Designing an antibody against MazF

MazF is a bacterial toxin that cuts messenger RNA. The site considered here spanned several loops, the neighboring strands and a short stretch of helix, mixing charged side chains with exposed backbone and small nonpolar patches.

The target sequence was: MVKRGDIISAVLPGDYGKPRPVLVVQSDLFDQHPSVTVLPITSHMVDAPLFRLSLDPERTGLNRPSQVMIDKATTIARKRLVQPIGRMPEDDMLRLNRLLAVFMGIVT

The starting antibody Fv was: VH: EVQLQQSGAELVKPGASVKLSCTASGFTITSYNMHWVKQRPEQGLEWIGRIKPKLGITKYDPKFQGKATITADTSSNAAYLQLSSLTSEDTAVYFCARITYLSAYWGQGTLVTVSS VL: DIVLTQSPASLAVSLGQRATISCRASESDDDDDPDYAHWYQQKPGQPPKLLIYRLSKLHSGIPTRFSGSGSRTDFTLTINPVEADDVATYYCQQLFFDFLAFGGGTKLEIK

A model of the two together, with the target as the first chain:
Amino acid sequence: MVKRGDIISAVLPGDYGKPRPVLVVQSDLFDQHPSVTVLPITSHMVDAPLFRLSLDPERTGLNRPSQVMIDKATTIARKRLVQPIGRMPEDDMLRLNRLLAVFMGIVT
Amino acid sequence: EVQLQQSGAELVKPGASVKLSCTASGFTITSYNMHWVKQRPEQGLEWIGRIKPKLGITKYDPKFQGKATITADTSSNAAYLQLSSLTSEDTAVYFCARITYLSAYWGQGTLVTVSS
Amino acid sequence: DIVLTQSPASLAVSLGQRATISCRASESDDDDDPDYAHWYQQKPGQPPKLLIYRLSKLHSGIPTRFSGSGSRTDFTLTINPVEADDVATYYCQQLFFDFLAFGGGTKLEIK
């Protein structure tokens, strides 16, 4: 069962069927919803701490240093999720929650 | 010192299954992706798959789906590779490895010979 | 499926000369960077031995006559000068987000 904080490979719209890592950010209260809201994960590292969260590969299950793209939330059909990769550590999820709330204008 | 100690050579019949072990010392496997790699005689390296023992998450190369099963036991600090429905194509040396973007440590390999 | 194409398949080099081995990925995801590639040396009856990690970084204890370089999907192992102890098979390996790929290998011999 897919849960908030899971790192999963997914086929995003426009990607020619090529799976990419995404972070699930949708509340588990909506786990029966046919869609899922995710943030893309990239290994193209930039110094943008307000909308990039760096991930440690040893703590997440990824093979290489990566960043969550806070500014690129997208909602996809659950069938686009392909394979589990790993999971966000709890402390990283707490930092993610604040960054996402700031980006979405919920808090300052 | 990081070491990966693999189980001994296996001589098995076609259609059987075998389970190979890889025991780690000098580190705890829990936090690492542990990989399995096949090398047939006189041939190159083929990635089979990996497990992240802390998460219990596996990934396999499509060629090994249904052939290979990777498990881990964190209490014994060991990873395992089970091969099913063995054929002569499964005759190979099987390596376990801890591979990160900064390092790679390999076991000594286990020879599996499938012979009637 | 991503394939690492390694060339040449075999190489004969005189002692003291330069050997160059190439590796090319058939495709990459948007985030692929040659920085996530390793080079290994393997002698008969032994496991692979790490030479170069992250494209160009020399692993501890490896002689400086081994070097790695690359750009995008293409990367290269250079051995200069070649010594007798270098007779082995060499493999490139790339780390993707959740899987690995190996090149087909290059057998180095002394002529």

Heavy and light chain residues carry the prefixes H: and L:, and residues without a prefix belong to MazF. Numbering runs sequentially along each chain. Every structure and outcome here was predicted by computer, and none was tested experimentally. Each trial modified the running best, initially the starting design.

Trial 1, L:F99Y, was predicted to be beneficial and became the running best. This CDR-L3 residue hydrogen bonded to Asn63 through its backbone both before and after, so the contacts did not explain the value of the added hydroxyl.

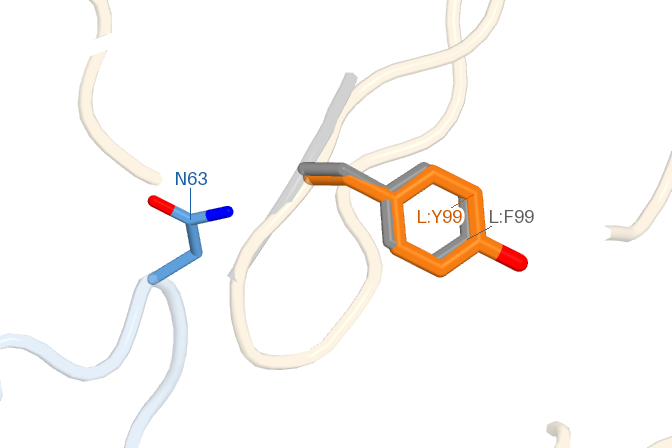
L:F99Y beside Asn63, with the old side chain in gray, the new one in orange and the target in blue. Dashes in these pictures mark polar contacts in a single prediction; the text goes by what most predictions agree on, which may be fewer bonds.

Trial 2 paired L:D31N with L:L95W and came out far behind in the prediction. In CDR-L1, L:Asp31 had formed a salt bridge with Arg20 and hydrogen bonds with Thr42 and Arg64, while L:Leu95 in CDR-L3 had rested against Asn63. The variant could not be placed reliably on MazF. Either the lost charge or the bulky tryptophan might have been responsible.

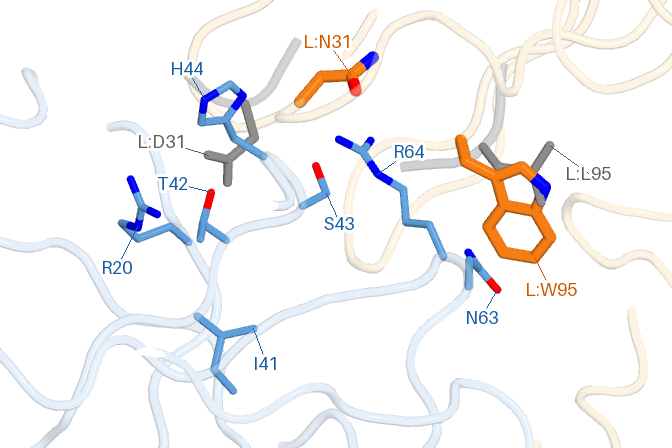
L:D31N and L:L95W overlaid on the earlier pose, near Arg20, Thr42, Asn63 and Arg64.

Trial 3 combined H:Y32L, H:Y101M, L:D30H and L:D31Y, and was predicted to be highly damaging. The two heavy chain tyrosines had covered Glu58, Pro57 and Pro65, and both aspartates had paired with Arg20. No dependable arrangement emerged, perhaps because that arginine lost both acidic partners.

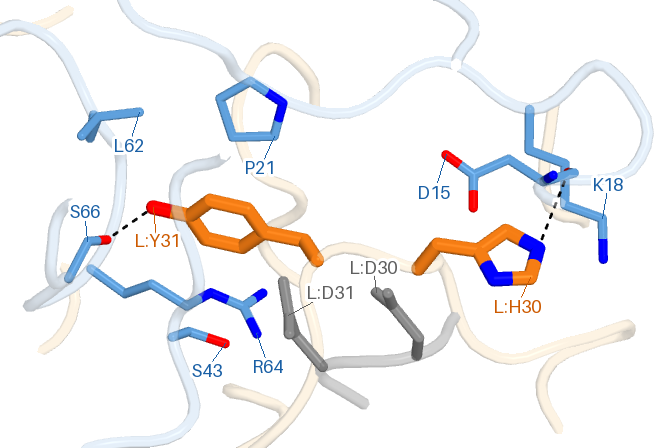
L:D31Y and L:D30H with Asp15, Lys18, Ser43 and Arg64.

In trial 4, H:I57F with L:D29G was expected to hurt. The phenylalanine in CDR-H2 lay on Pro84, Ile85 and Gly86 just as isoleucine had, and the glycine gave up only a glancing contact with Arg64. These small differences left the cause unclear, though glycine may have loosened CDR-L1.

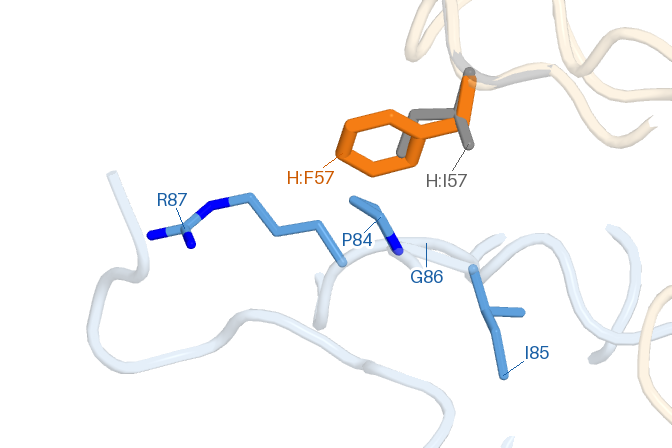
H:I57F beside Pro84, Ile85, Gly86 and Arg87.

Trial 5 introduced H:N33H, H:R50Y, L:D29L and L:L100A, which were predicted to diminish binding sharply. Histidine kept the hydrogen bond from H:Asn33 to the Gly61 backbone but lost the one to Asn63. Tyrosine did not reproduce the bond from H:Arg50 to the Ile85 backbone. H:Lys52 shifted toward Ile85, and the salt bridge between L:Asp31 and Arg20 disappeared, suggesting a disturbance across both chains.

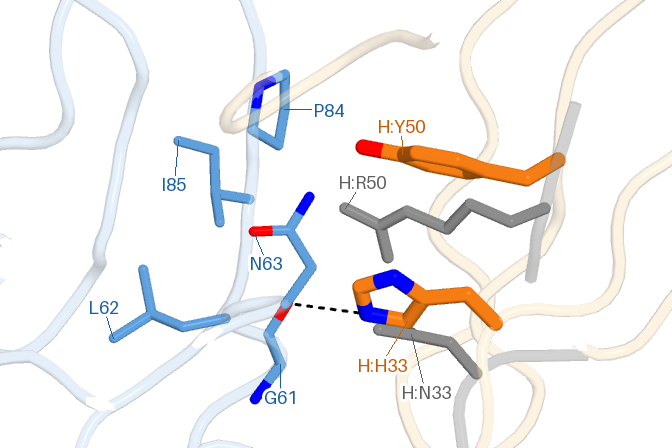
H:N33H and H:R50Y near Gly61, Asn63 and Ile85.

Trial 6, L:D31I plus L:D98K, was predicted to be strongly deleterious. Isoleucine could not supply the aspartate's polar bonds to Arg20 and Thr42, and lysine reversed the charge of a residue that had touched Ile85. The complex was too uncertain to reveal any new contacts.

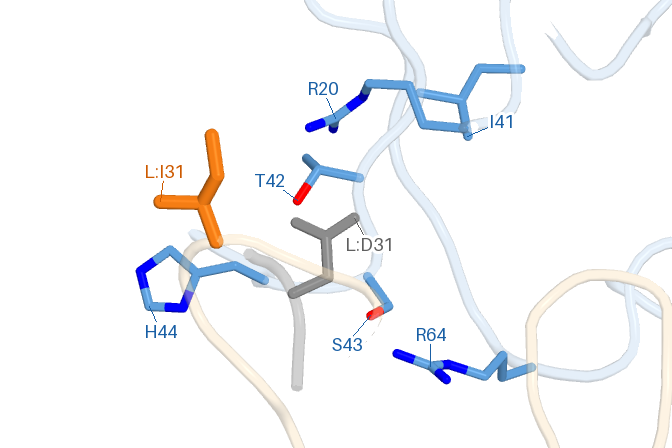
L:D31I overlaid on the earlier pose, near Arg20, Thr42 and Arg64.

Trial 7 brought together H:Y101D, L:D30I, L:D33N and L:Y36F. The set was predicted to boost binding, and all four replacements were carried forward. L:Asp30 had paired with Arg20 but also sat near the negative Asp15. Isoleucine instead nestled against Asp15, Lys18 and Arg20, plausibly relieving repulsion. L:Asn33 gained a hydrogen bond to Ser43 and contact with His44, where aspartate had made no lasting contact. L:Phe36 added Ser43 to its neighbors, while H:Asp101 in CDR-H3 kept Pro65 but lost Pro57. The backbone bond from L:Tyr99 to Asn63 also lapsed. No single replacement could be credited.

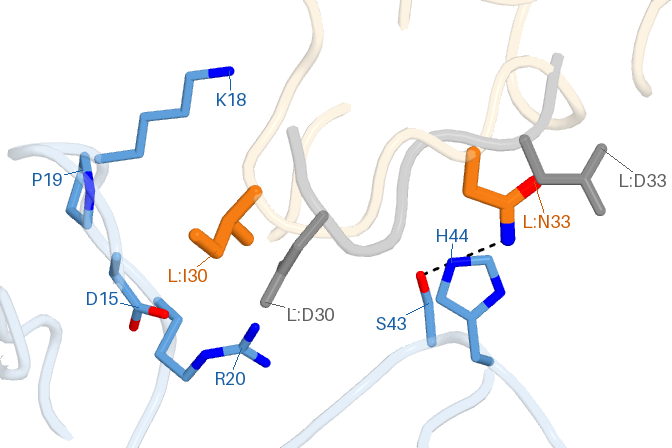
L:D30I and L:D33N with Asp15, Lys18, Arg20, Ser43 and His44.

Trial 8 tested H:N33Y alone, and it fell far behind the running best in the prediction. The tyrosine in CDR-H1 still bonded to the Gly61 backbone, but traded the Asn63 hydrogen bond for packing along Gly61, Leu62 and Asn63. H:Arg50 lost Ile85, and H:Leu55 lost Arg87. The ring was probably too large for this polar spot.

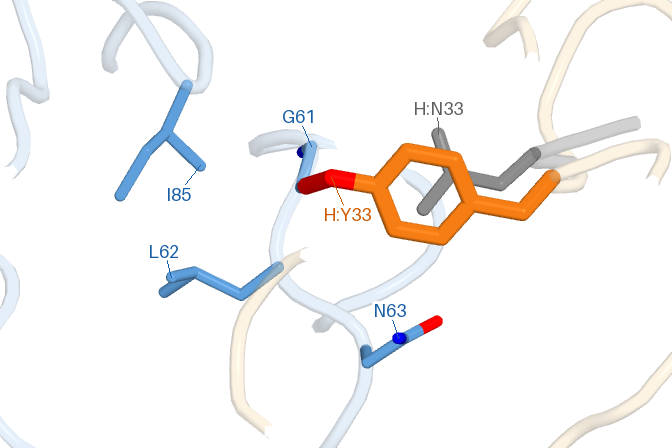
H:N33Y among Gly61, Leu62, Asn63 and Ile85.

In trial 9, L:F36D was expected to hurt badly. The ring had lain against Ser43, Arg64 and Pro65, and without it the antibody had no reliable placement. Although an acid near arginine might look attractive, this position seemed to need a broad surface for packing.

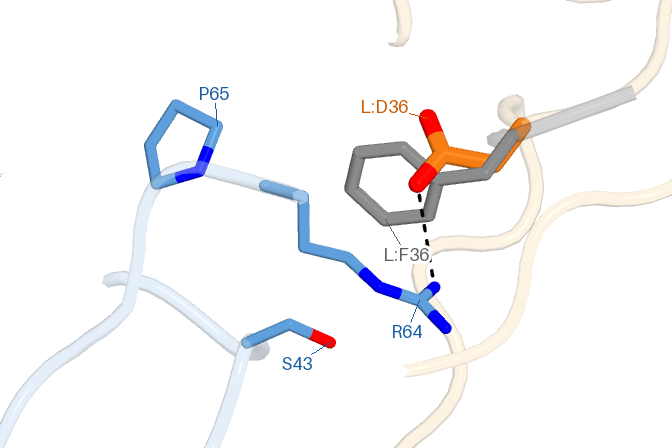
L:F36D beside Ser43, Arg64 and Pro65.

Trial 10 made H:S31N, L:N33Q, L:F36E and L:L100S, a combination predicted to be severely damaging. H:Ser31 and L:Leu100 had only grazed MazF, whereas L:Asn33 had bonded to Ser43 and L:Phe36 had covered Arg64 and Pro65. The new interface was uncertain. Exchanging that ring for an acid again was a likely contributor.

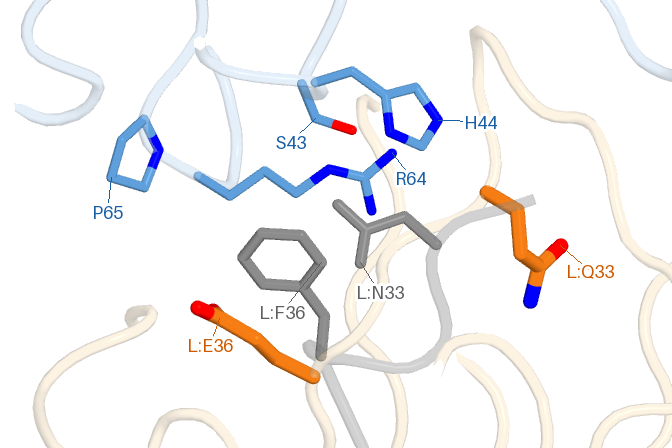
L:N33Q and L:F36E with Ser43, His44, Arg64 and Pro65.

Trial 11, H:T58S with H:D101I, was predicted to be deleterious. The new residues kept the old contacts, a faint one with Gln83 and a closer one with Pro65. Elsewhere, L:Tyr99 regained its bond to Asn63 while L:Asn33 lost its bond to Ser43, an exchange that did not clearly explain the decline.

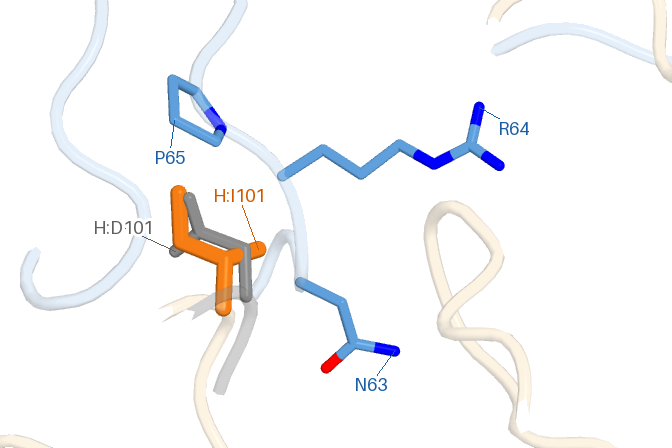
H:D101I near Asn63, Arg64 and Pro65.

In trial 12, H:R50M and H:L55G were predicted to be neutral, leaving the running best unchanged. Methionine dropped the hydrogen bond to the Ile85 backbone, and glycine gave up packing against Gly86 and Arg87. H:Lys52 switched from the backbone of Glu58 to that of Ile85, which may have compensated.

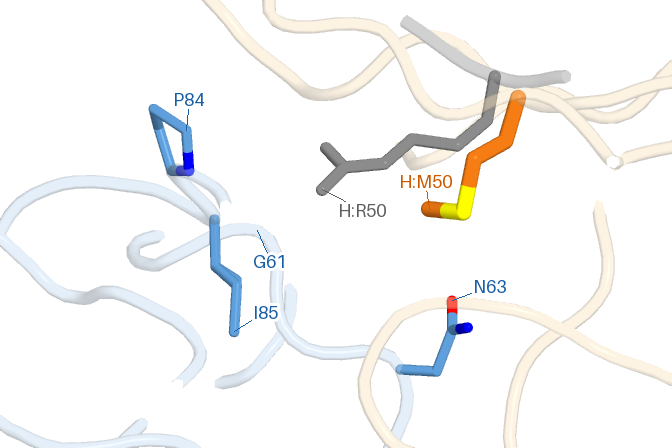
H:R50M with Gly61, Asn63, Pro84 and Ile85.

Trial 13 combined H:L55K, L:D32L, L:F96W and L:Y99F, and was predicted to diminish binding greatly. Lysine put a positive charge beside Arg87, where leucine had packed. L:Leu32 lost a faint contact with His44, L:Trp96 reached Lys18, and L:Phe99 restored a backbone bond to Asn63. CDR-L1 also changed partners, with L:Asp29 leaving Arg64 for Arg20. Repulsion, this rearrangement and the undoing of trial 1 could each have contributed.

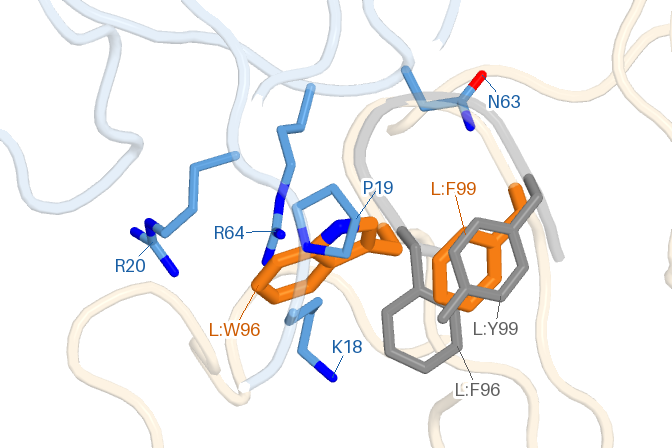
L:F96W and L:Y99F near Lys18, Arg20, Asn63 and Arg64.

Trial 14 paired H:K52Y with L:F36Y. It came out ahead in the prediction and became the running best. H:Lys52 had bonded to the Glu58 backbone and touched Gly61, whereas tyrosine lay across Thr60 and Gly61. H:Ser31 now packed against Glu58, and H:Arg50 gained a bond to the Gly61 backbone. The restored L:Tyr36 kept Arg64 and Pro65 but lost Ser43. A flat ring may have suited the exposed surface around the glycine, although neither replacement was tested alone.

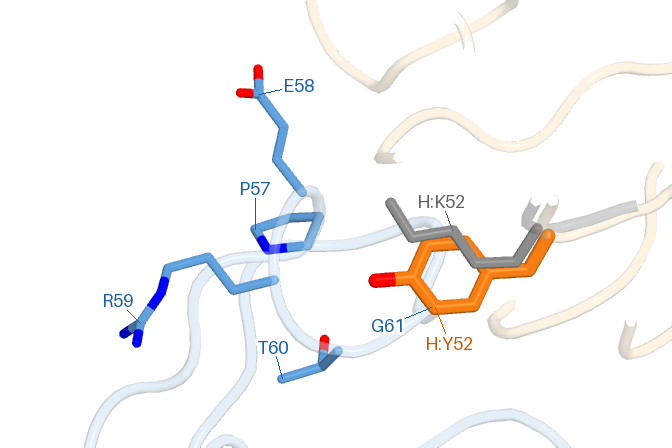
H:K52Y beside Glu58, Thr60 and Gly61.

Trial 15, L:S28D with L:I30L, finished level in the prediction and was not kept. Aspartate preserved the serine's backbone bond to Lys18 but not its side chain bond. Leucine covered Asp15, Lys18 and Arg20 much as isoleucine had.

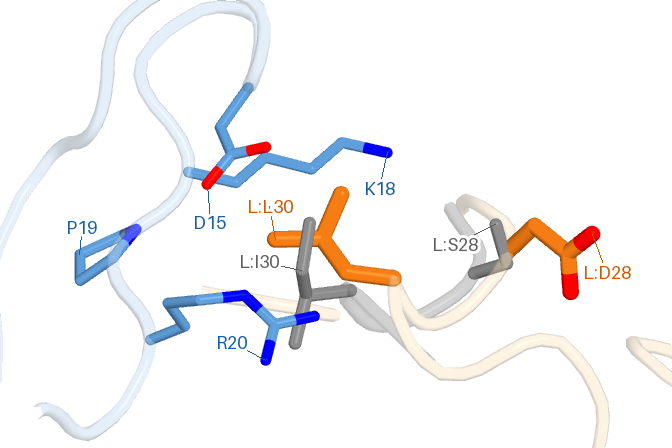
L:I30L and L:S28D with Asp15, Lys18 and Arg20.

In trial 16, H:L55I, H:D101Q, L:S28T and L:N33Y were predicted to be tolerated, without displacing the running best. H:Ile55 kept Gly86 but lost Arg87, H:Gln101 stayed on Pro65, and L:Thr28 preserved the bonds to Lys18. L:Tyr33 bonded to His44 instead of Ser43, and H:Tyr52 gained bonds to the Arg59 and Thr60 backbone. Gains and losses apparently balanced.

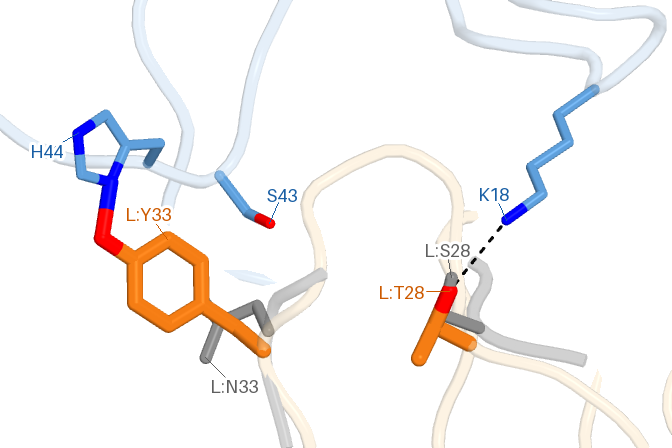
L:N33Y and L:S28T near Lys18, Ser43 and His44.

The overall best was the design from trial 14, far ahead of the start in the prediction and with a confidently modelled interface. It carried H:K52Y, H:Y101D, L:D30I, L:D33N and L:F99Y.

Its sequence was: VH: EVQLQQSGAELVKPGASVKLSCTASGFTITSYNMHWVKQRPEQGLEWIGRIYPKLGITKYDPKFQGKATITADTSSNAAYLQLSSLTSEDTAVYFCARITDLSAYWGQGTLVTVSS VL: DIVLTQSPASLAVSLGQRATISCRASESDIDDNPDYAHWYQQKPGQPPKLLIYRLSKLHSGIPTRFSGSGSRTDFTLTINPVEADDVATYYCQQLFFDYLAFGGGTKLEIK

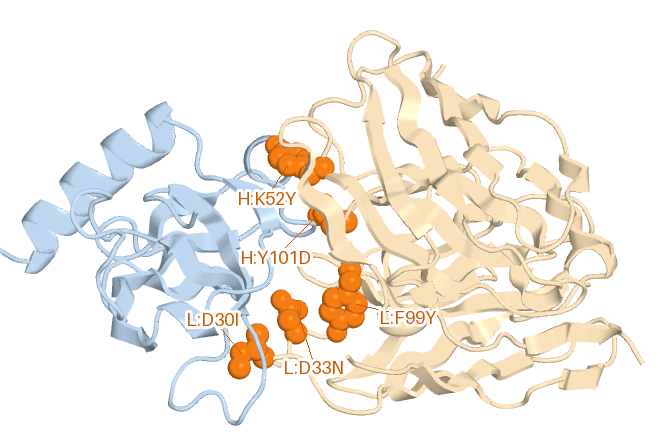
The whole final complex, with MazF in pale blue, the antibody in pale orange and side chains that differ from the start as orange spheres.

On the light chain, the predictions favored an acid at L:31 facing Arg20 and Thr42, although it was only ever replaced alongside other residues. They also favored an aromatic ring at L:36 over Arg64 and Pro65, and tyrosine at L:99. An aliphatic residue at L:30 and an uncharged hydrogen bonding residue at L:33 belonged to the leading designs. CDR-L3 held Asn63 and Arg64 through its backbone, with the never replaced L:Phe97 packed against Pro21, Thr42 and Leu62.

On the heavy chain, the predictions favored a compact asparagine at H:33 bridging Gly61 and Asn63, accompanied by tyrosine at H:52 and isoleucine at H:57 along Pro84 to Gly86. The clearest things to avoid were an acid at L:36 and a bulky ring at H:33. The combined replacements also argued against removing the charge at L:31 and, less firmly, against placing a positive charge at H:55 beside Arg87.